# Mutating an antibody Fv against ribosomal protein uL23

The target is large ribosomal subunit protein uL23 from Candidatus Magasanikbacteria.

Target sequence: MAKVGSSVLVMPLLSEKTTLQETMGQYTFVIEDSATKVEVKKAVTALYGVKPVRVNIVRMDGKQVRFGKRMGQRANYKKAIVTLPKGKQISIHAGV

Starting heavy (HC) and light (LC) chains, each numbered sequentially: VH: EVQLVESGGGLVQPGGSLRLSCAASGYTFSKDYIHWVRQAPGKGLEWVGYNFPAIDRTNYNEKFKGRFTISSDKSKNTAYLQMNSLRAEDTAVYYCSRTDAKTLSSYWGQGTLVTVSS VL: DIQMTQSPSSLSASVGDRVTITCRASQAILYYLAWYQQKPGKAPKLLIYSASTLQTGVPSRFSGSGSGTDFTLTISSLQPEDFATYYCQERFRSPYTFGQGTKVEIK

Co-folded model of the target and the binder:
């Protein structure tokens, strides 16, 4: 990585819904709580080399999810929906 | 520099349980995906699921949902695969894999063998 | 679930040969396809992601192409260290499925 700890992008948010949104040029990221639209646009441009035309930020209230022995607790987070110029793509899928 | 070490494999009877561990080092554990993939002897690769520790998000192959539980402990930099109600067809080498969310680089452990047999 | 079908299941080739392996998805997956190499007793190693992007450290004789449903891994000049089993995997949606593998053997 060229830079350490300066990116406001935490991770791509990968789900069936967000994967389908990619066919419309939209990509979703979990972002730092303090991140702004301008910071997200700059981070995507720096990391992927493509300047977004639009960034929408959504605050997500955490939900309790039960897996195994323990309940998850509320974990609020923000996500950014990034719209790229027509015909542009970025590689965000973290497979195995 | 990145290291993943699986442990906890072994011989277990049908209907038994086993917990696999994946000890991680050399990177920021909480901010990358930890995948579990298995390979039956002489067979291909099968994705089991992942955990993303920072927000404790999991995603499972439906085939294993209900019997297998994926989790992690950020304080120990360790991911877990709890396997219950084991069957002969669960016999496989189980790998953990760290996938970097930014670079898409993939680092795999050497695997741990689980044998389910009477 | 998306089915990934590789062909051939195995092939024999000589050092220096051009080798082509194909992978077909049961539905469109855009360019979200990865190729892995696995040698006996070892964990798989990522070669190519996003259909055509070479993973860092992978020799340039490896290349990938395709989009949609039909994908190809090409080794332009086979080397002794390339005898292995190769897997494709769709990274489009859960569950992330692998092809059944293609074994490349020395002739």
């Amino acid at each position: 990585m060229a830079k350490v700890g300066s990116s406001v992008l935490v991770m791509p948010l990968l789900s069936e819904k967000t994967t389908l949104q990619e066919t419309m040029g939209q990509y979703t990221f979990v972002i730092e709580d303090s991140a702004t639209k301008v910071e997200v646009k700059k981070a995507v441009t720096a990391l992927y080399g493509v300047k977004p035309v639009r960034v929408n930020i959504v605050r997500m209230d955490g939900k309790q999810v039960r897996f195994g022995k323990r309940m998850g607790q509320r974990a609020n987070y923000k996500k950014a929906i990034v719209t790229l110029p027509k015909g542009k793509q970025i590689s965000i899928h973290a497979g195995v | 520099e990145v290291q993943l070490v699986e442990s906890g494999g072994g011989l277990v009877q049908p209907g038994g349980s086993l917990r696999l561990s994946c000890a991680a080092s050399g990177y920021t554990f909480s901010k990358d995906y930890i995948h579990w993939v298995r390979q039956a002897p002489g067979k291909g690769l099968e994705w089991v699921g992942y955990n993303f520790p920072a927000i404790d998000r999991t995603n499972y192959n439906e085939k294993f949902k209900g019997r297998f539980t994926i989790s992690s402990d950020k304080s120990k930099n360790t991911a877990y695969l709890q396997m219950n109600s084991l069957r002969a067809e669960d016999t496989a080498v189980y790998y953990c894999s760290r996938t970097d969310a930014k670079t898409l680089s993939s680092y795999w452990g050497q695997g741990t063998l689980v044998t389910v047999s009477s | 679930d998306i089915q990934m079908t590789q062909s051939p299941s195995s092939l024999s080739a000589s050092v220096g040969d051009r080798v082509t392996i194909t992978c077909r998805a049961s539905q469109a997956i855009l360019y979200y396809l990865a190729w892995y190499q696995q040698k006996p007793g070892k964990a798989p190693k990522l070669l190519i992601y996003s259909a055509s992007t070479l993973q860092t450290g992978v020799p340039s004789r490896f290349s990938g192409s395709g989009s949609g449903t039909d994908f190809t891994l090409t080794i332009s000049s086979l080397q002794p260290e390339d005898f292995a089993t190769y897997y494709c995997q769709e990274r489009f949606r859960s569950p992330y499925t692998f092809g059944q593998g293609t074994k490349v053997e020395i002739k």

All structures and effects on binding described here are computed, not measured.

## Step 1: HC T99I + HC T103S + LC F92L

Problem: HC T99 touches target A94 and G95, hydrogen-bonding to the latter's backbone, while HC T103 has no steady partner. LC F92 rests against target T19 and bonds to it through its own backbone. What happens when all three change?

Solution: The variant comes out far behind in the prediction, with no reliable pose. Losing the HC T99 hydroxyl may matter, but the mutations cannot be judged separately.

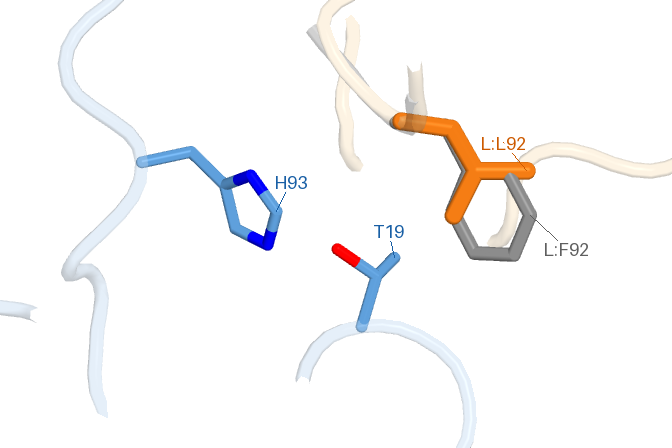
LC F92L overlaid on the parent pose near target T19 and H93, with the old side chain gray, the new one orange and target residues blue. The close-ups each come from a single predicted structure, whose polar contacts are dashed; the description keeps to bonds found in a majority of the models.

## Step 2: LC Y49R

Problem: Framework residue LC Y49 makes no lasting target contact. How does arginine fare there?

Solution: It falls behind the parent sequence in the prediction. No dependable pose emerges, so contacts cannot explain why.

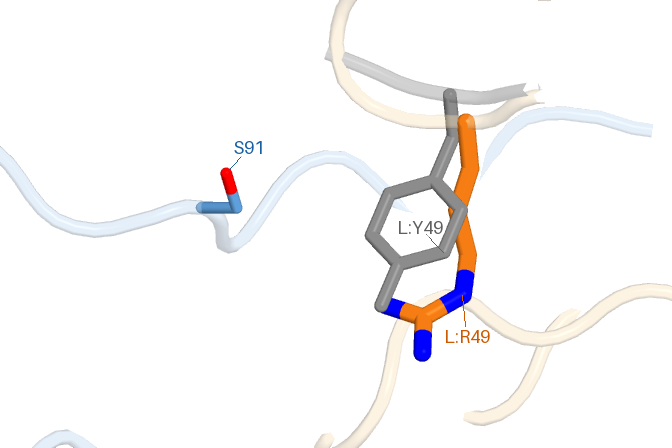
LC Y49R overlaid on the parent pose near target S91.

## Step 3: LC L30I

Problem: LC L30, in CDR-L1, also lacks a steady partner. Does switching to its isomer matter?

Solution: The prediction puts isoleucine behind and leaves its pose uncertain. Branching nearer the backbone might disturb the loop.

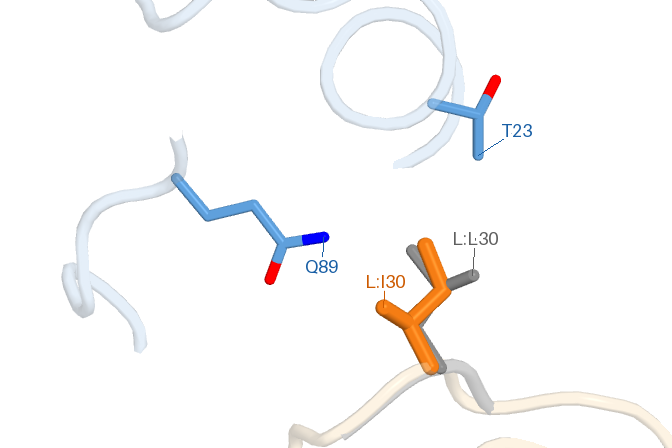
LC L30I overlaid on the parent pose near target T23 and Q89.

## Step 4: HC R57M

Problem: HC R57, in CDR-H2, lies against target L13. What does uncharged methionine do?

Solution: It comes out ahead in the prediction and joins the parent sequence. Methionine keeps the L13 contact, plausibly suiting that nonpolar neighbor. The pose also shifts: HC D32 reaches target M11, and HC Y33 touches target L14 and bonds to its backbone, while some contacts with target I90, G95 and V96 disappear. The benefit may come from this rearrangement.

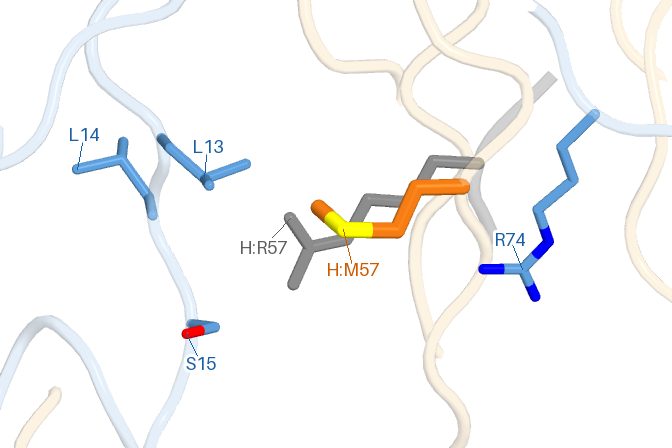
HC R57M with target L13, L14, S15 and R74.

## Step 5: LC F92R

Problem: The ring of LC F92, in CDR-L3, leans on target T19. How does arginine compare?

Solution: It trails in the prediction. Arginine only grazes target T19 and L20, and a new bond from LC S50 to the target H93 backbone apparently cannot offset the lost packing.

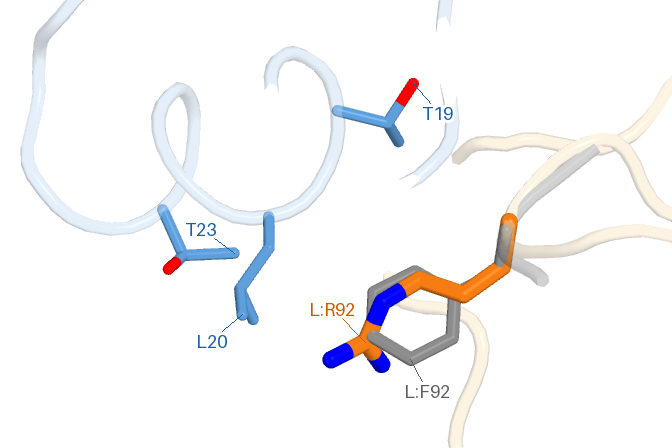
LC F92R with target T19, L20 and T23.

## Step 6: LC R93F

Problem: LC R93, in CDR-L3, presses against target E16 and forms a salt bridge with it. What follows from substituting phenylalanine?

Solution: The variant lands far behind in the prediction and cannot be placed confidently. Losing the charge pair is a likely cost in this parent sequence.

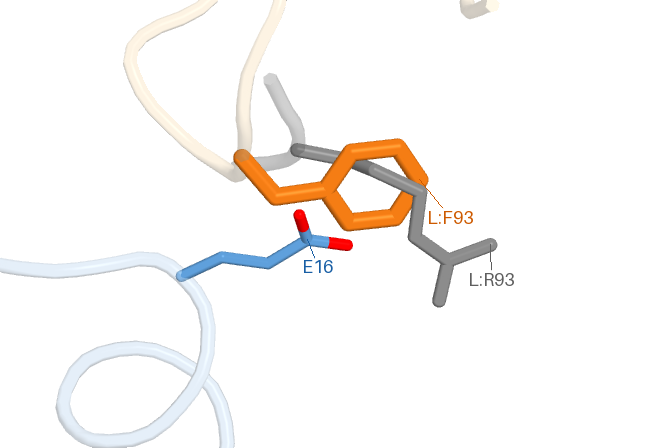
LC R93F overlaid on the parent pose near target E16.

## Step 7: HC D56P

Problem: HC D56, in CDR-H2, just brushes target R74. What is the effect of proline?

Solution: The prediction leaves it far behind, without a settled pose. Proline restricts the backbone and removes a negative charge near R74, and either could be responsible.

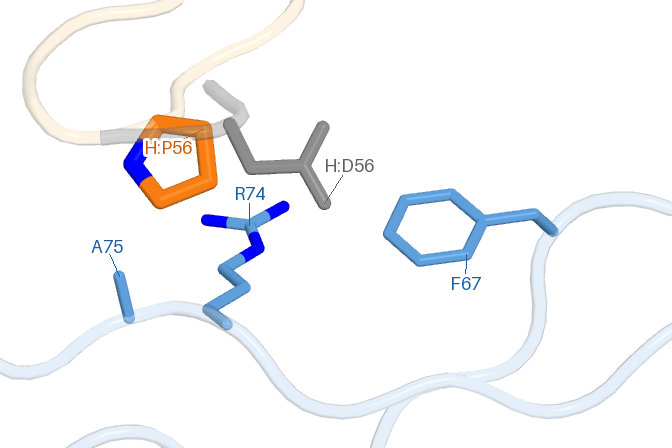
HC D56P overlaid on the parent pose near target F67, R74 and A75.

## Step 8: HC I55F

Problem: HC I55, in CDR-H2, nestles against target V30 and Y77. How does a larger hydrophobic residue do?

Solution: Phenylalanine comes out far behind in the prediction. Its contacts are uncertain, but the rigid ring may not fit where isoleucine does.

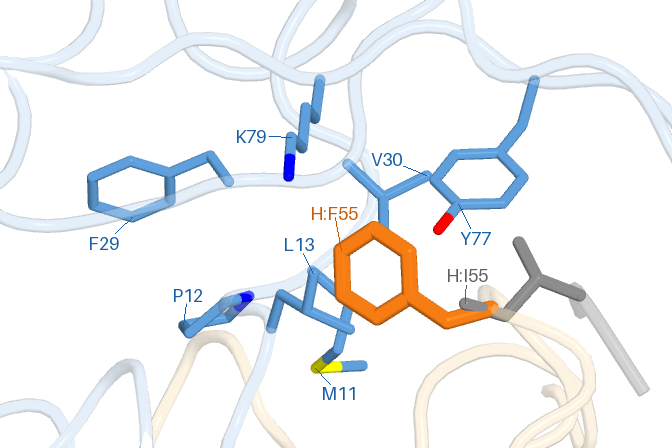
HC I55F overlaid on the parent pose near target L13, V30 and Y77.

## Step 9: HC F52W

Problem: HC F52, in CDR-H2, meets target M11, L13 and V30. What does tryptophan make of this nonpolar patch?

Solution: It drops far behind in the prediction, yielding no trustworthy pose. The double ring may crowd a space that phenylalanine already fills.

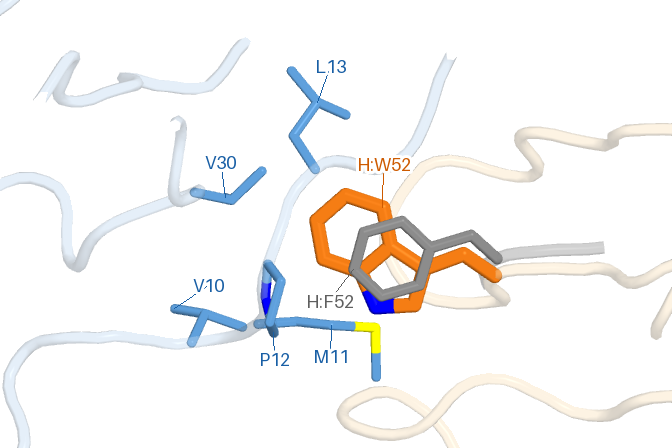
HC F52W with target M11, L13 and V30.

## Step 10: LC Q89I

Problem: LC Q89, at the base of CDR-L3, lightly contacts the target's last residues, G95 and V96. How does isoleucine fare?

Solution: It ends up far behind in the prediction, its placement unresolved. Such light contacts hardly explain this, though glutamine may help organize the junction between HC and LC.

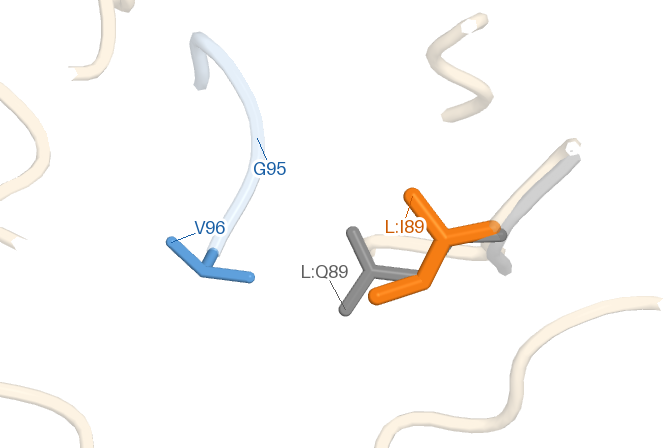
LC Q89I overlaid on the parent pose near target G95 and V96.

## Step 11: HC I55Y

Problem: HC I55 still sits against target V30 and Y77. What about tyrosine, a ring with a hydroxyl?

Solution: Tyrosine also finishes far behind in the prediction, with no reliable pose. Both aromatic results suggest that this site has little room for a ring.

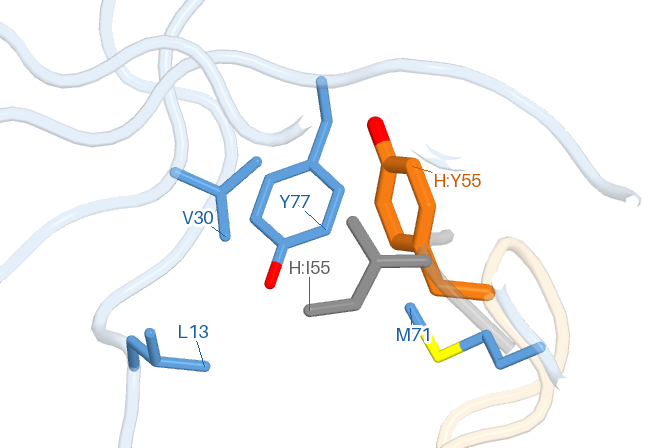
HC I55Y with target L13, V30, M71 and Y77.

## Step 12: HC A54Y + HC M57R + LC R93F

Problem: HC A54, in CDR-H2, has no steady contact, HC M57 touches target L13, and LC R93 pairs with target E16. What do the three mutations do together?

Solution: The combination comes out ahead in the prediction, and all three carry forward. HC Y54 lies on target V10 and V30 and hydrogen-bonds to E32. The restored HC R57 touches target L13 and bonds to the L14 backbone, while LC F93 meets target E16 and L20. Nearby, HC D56 gains a salt bridge and hydrogen bond with target R74, and HC F52 loses target L13.

Tyrosine is a plausible source of the gain, since the other two mutations run against steps 4 and 6. No variant isolates it, however, and their effects may depend on context.

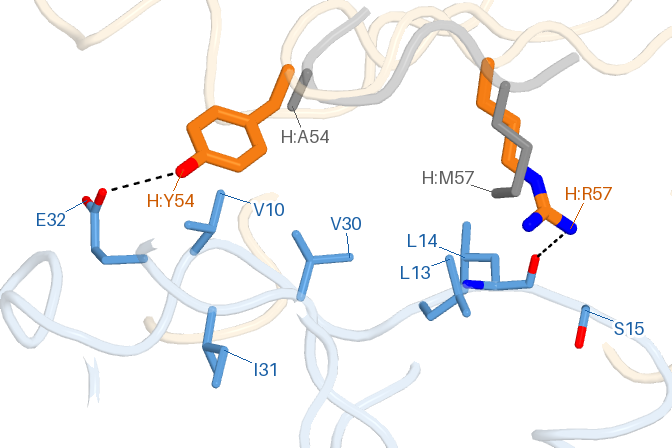
HC A54Y + HC M57R with target V10, L13, L14, V30 and E32.

## Step 13: HC K102F

Problem: HC K102, in CDR-H3, hydrogen-bonds to the backbones of target L9 and V10 and touches L47. What happens with phenylalanine?

Solution: The prediction places it ahead, making this the new parent sequence. The ring contacts target L9, V10, M11, P12, F29 and L47. Covering this hydrophobic patch probably outweighs the lost hydrogen bonds.

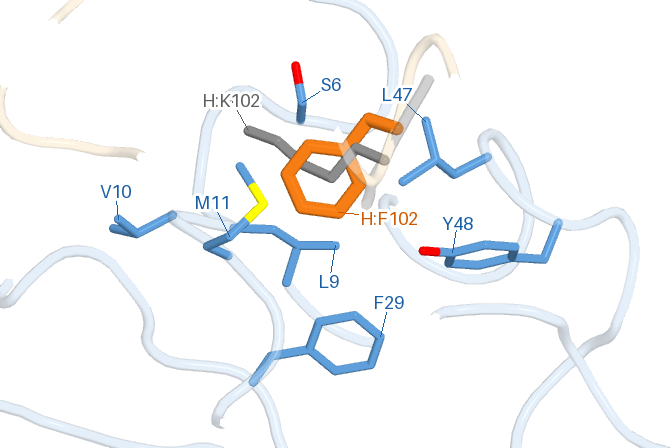
HC K102F with target L9, V10, M11, F29 and L47.

## Step 14: HC Y50F

Problem: HC Y50, in CDR-H2, touches target L14 and bonds to its backbone. Does removing the hydroxyl matter?

Solution: The two come out about level in the prediction, and the parent sequence keeps tyrosine. Phenylalanine retains the packing, suggesting that the hydrogen bond adds little.

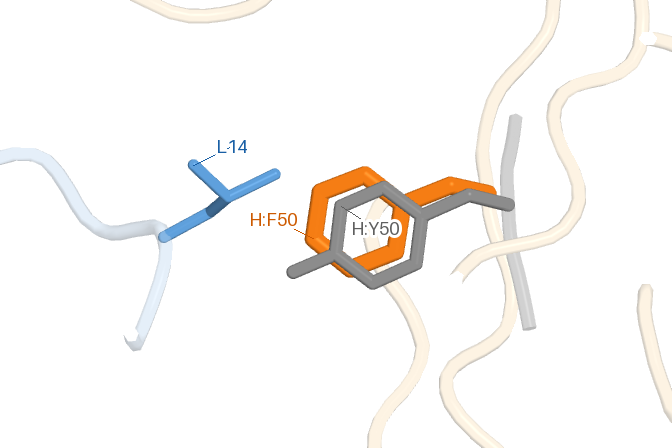
HC Y50F with target L14.

## Step 15: HC Y50L + HC F102L + LC F92L

Problem: HC Y50 meets target L14, HC F102 covers the patch around target F29, and LC F92 rests on target T19. How do three leucines compare?

Solution: They come out behind in the prediction and are not kept. HC L50 loses steady contact, HC L102 no longer reaches target V10 or F29, and LC L92 only skims target E16 and T19. Reduced packing probably outweighs contacts gained elsewhere, though no single mutation can be blamed.

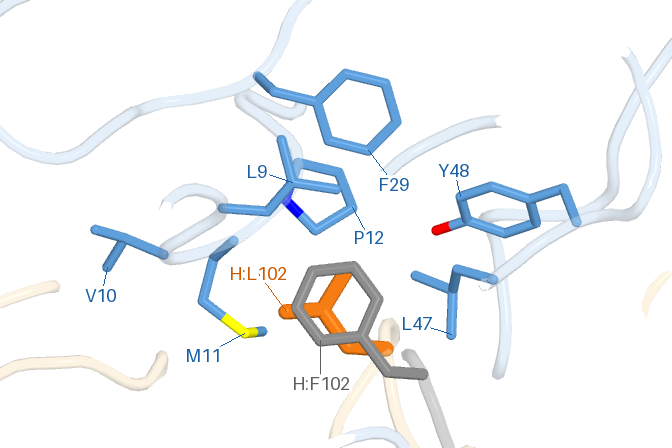
HC F102L with target L9, V10, M11, P12, F29 and L47.

## The resulting design

The best design, from step 13, differs from the start by HC A54Y + HC K102F + LC R93F. It comes out far ahead of the start in the prediction, with moderate confidence in its modelled interface.

Final sequence: VH: EVQLVESGGGLVQPGGSLRLSCAASGYTFSKDYIHWVRQAPGKGLEWVGYNFPYIDRTNYNEKFKGRFTISSDKSKNTAYLQMNSLRAEDTAVYYCSRTDAFTLSSYWGQGTLVTVSS VL: DIQMTQSPSSLSASVGDRVTITCRASQAILYYLAWYQQKPGKAPKLLIYSASTLQTGVPSRFSGSGSGTDFTLTISSLQPEDFATYYCQERFFSPYTFGQGTKVEIK

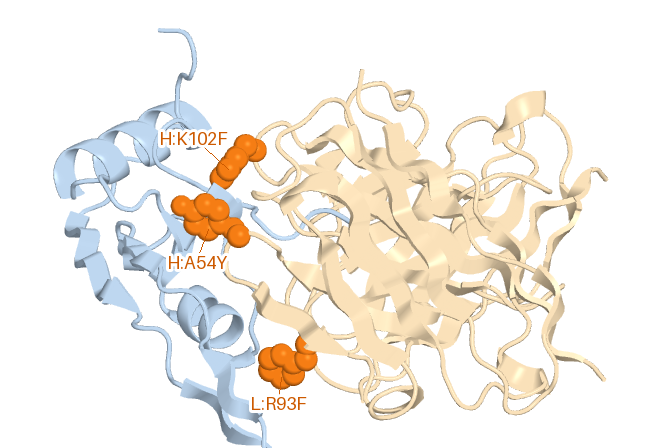
The final complex, with the target pale blue, the binder pale orange and side chains that differ from the start as orange spheres.

## What this target wants from a binder

The predictions favor aromatic coverage of the target's hydrophobic surface: phenylalanine at HC 102 against L9 through P12, F29 and L47 and, less certainly, tyrosine at HC 54 against V10, V30 and E32. Alongside these, they favor keeping HC F52, HC I55 and LC F92, while HC 50 accepts tyrosine or phenylalanine.

In the model, polar side chains hold the target's backbone: HC Y33 at P12 and L14, and HC T99, LC Y36 and LC R91 at the tail from A94 to V96. HC 57 and LC 93 appear to depend on context. Single mutations favor methionine and arginine respectively, yet the best design carries arginine and phenylalanine together with HC Y54.

The predictions argue against tryptophan at HC 52, aromatic rings at HC 55, proline at HC 56, isoleucine at LC 30 or LC 89, arginine at LC 49 or LC 92, and trading several contacting rings for leucine at once.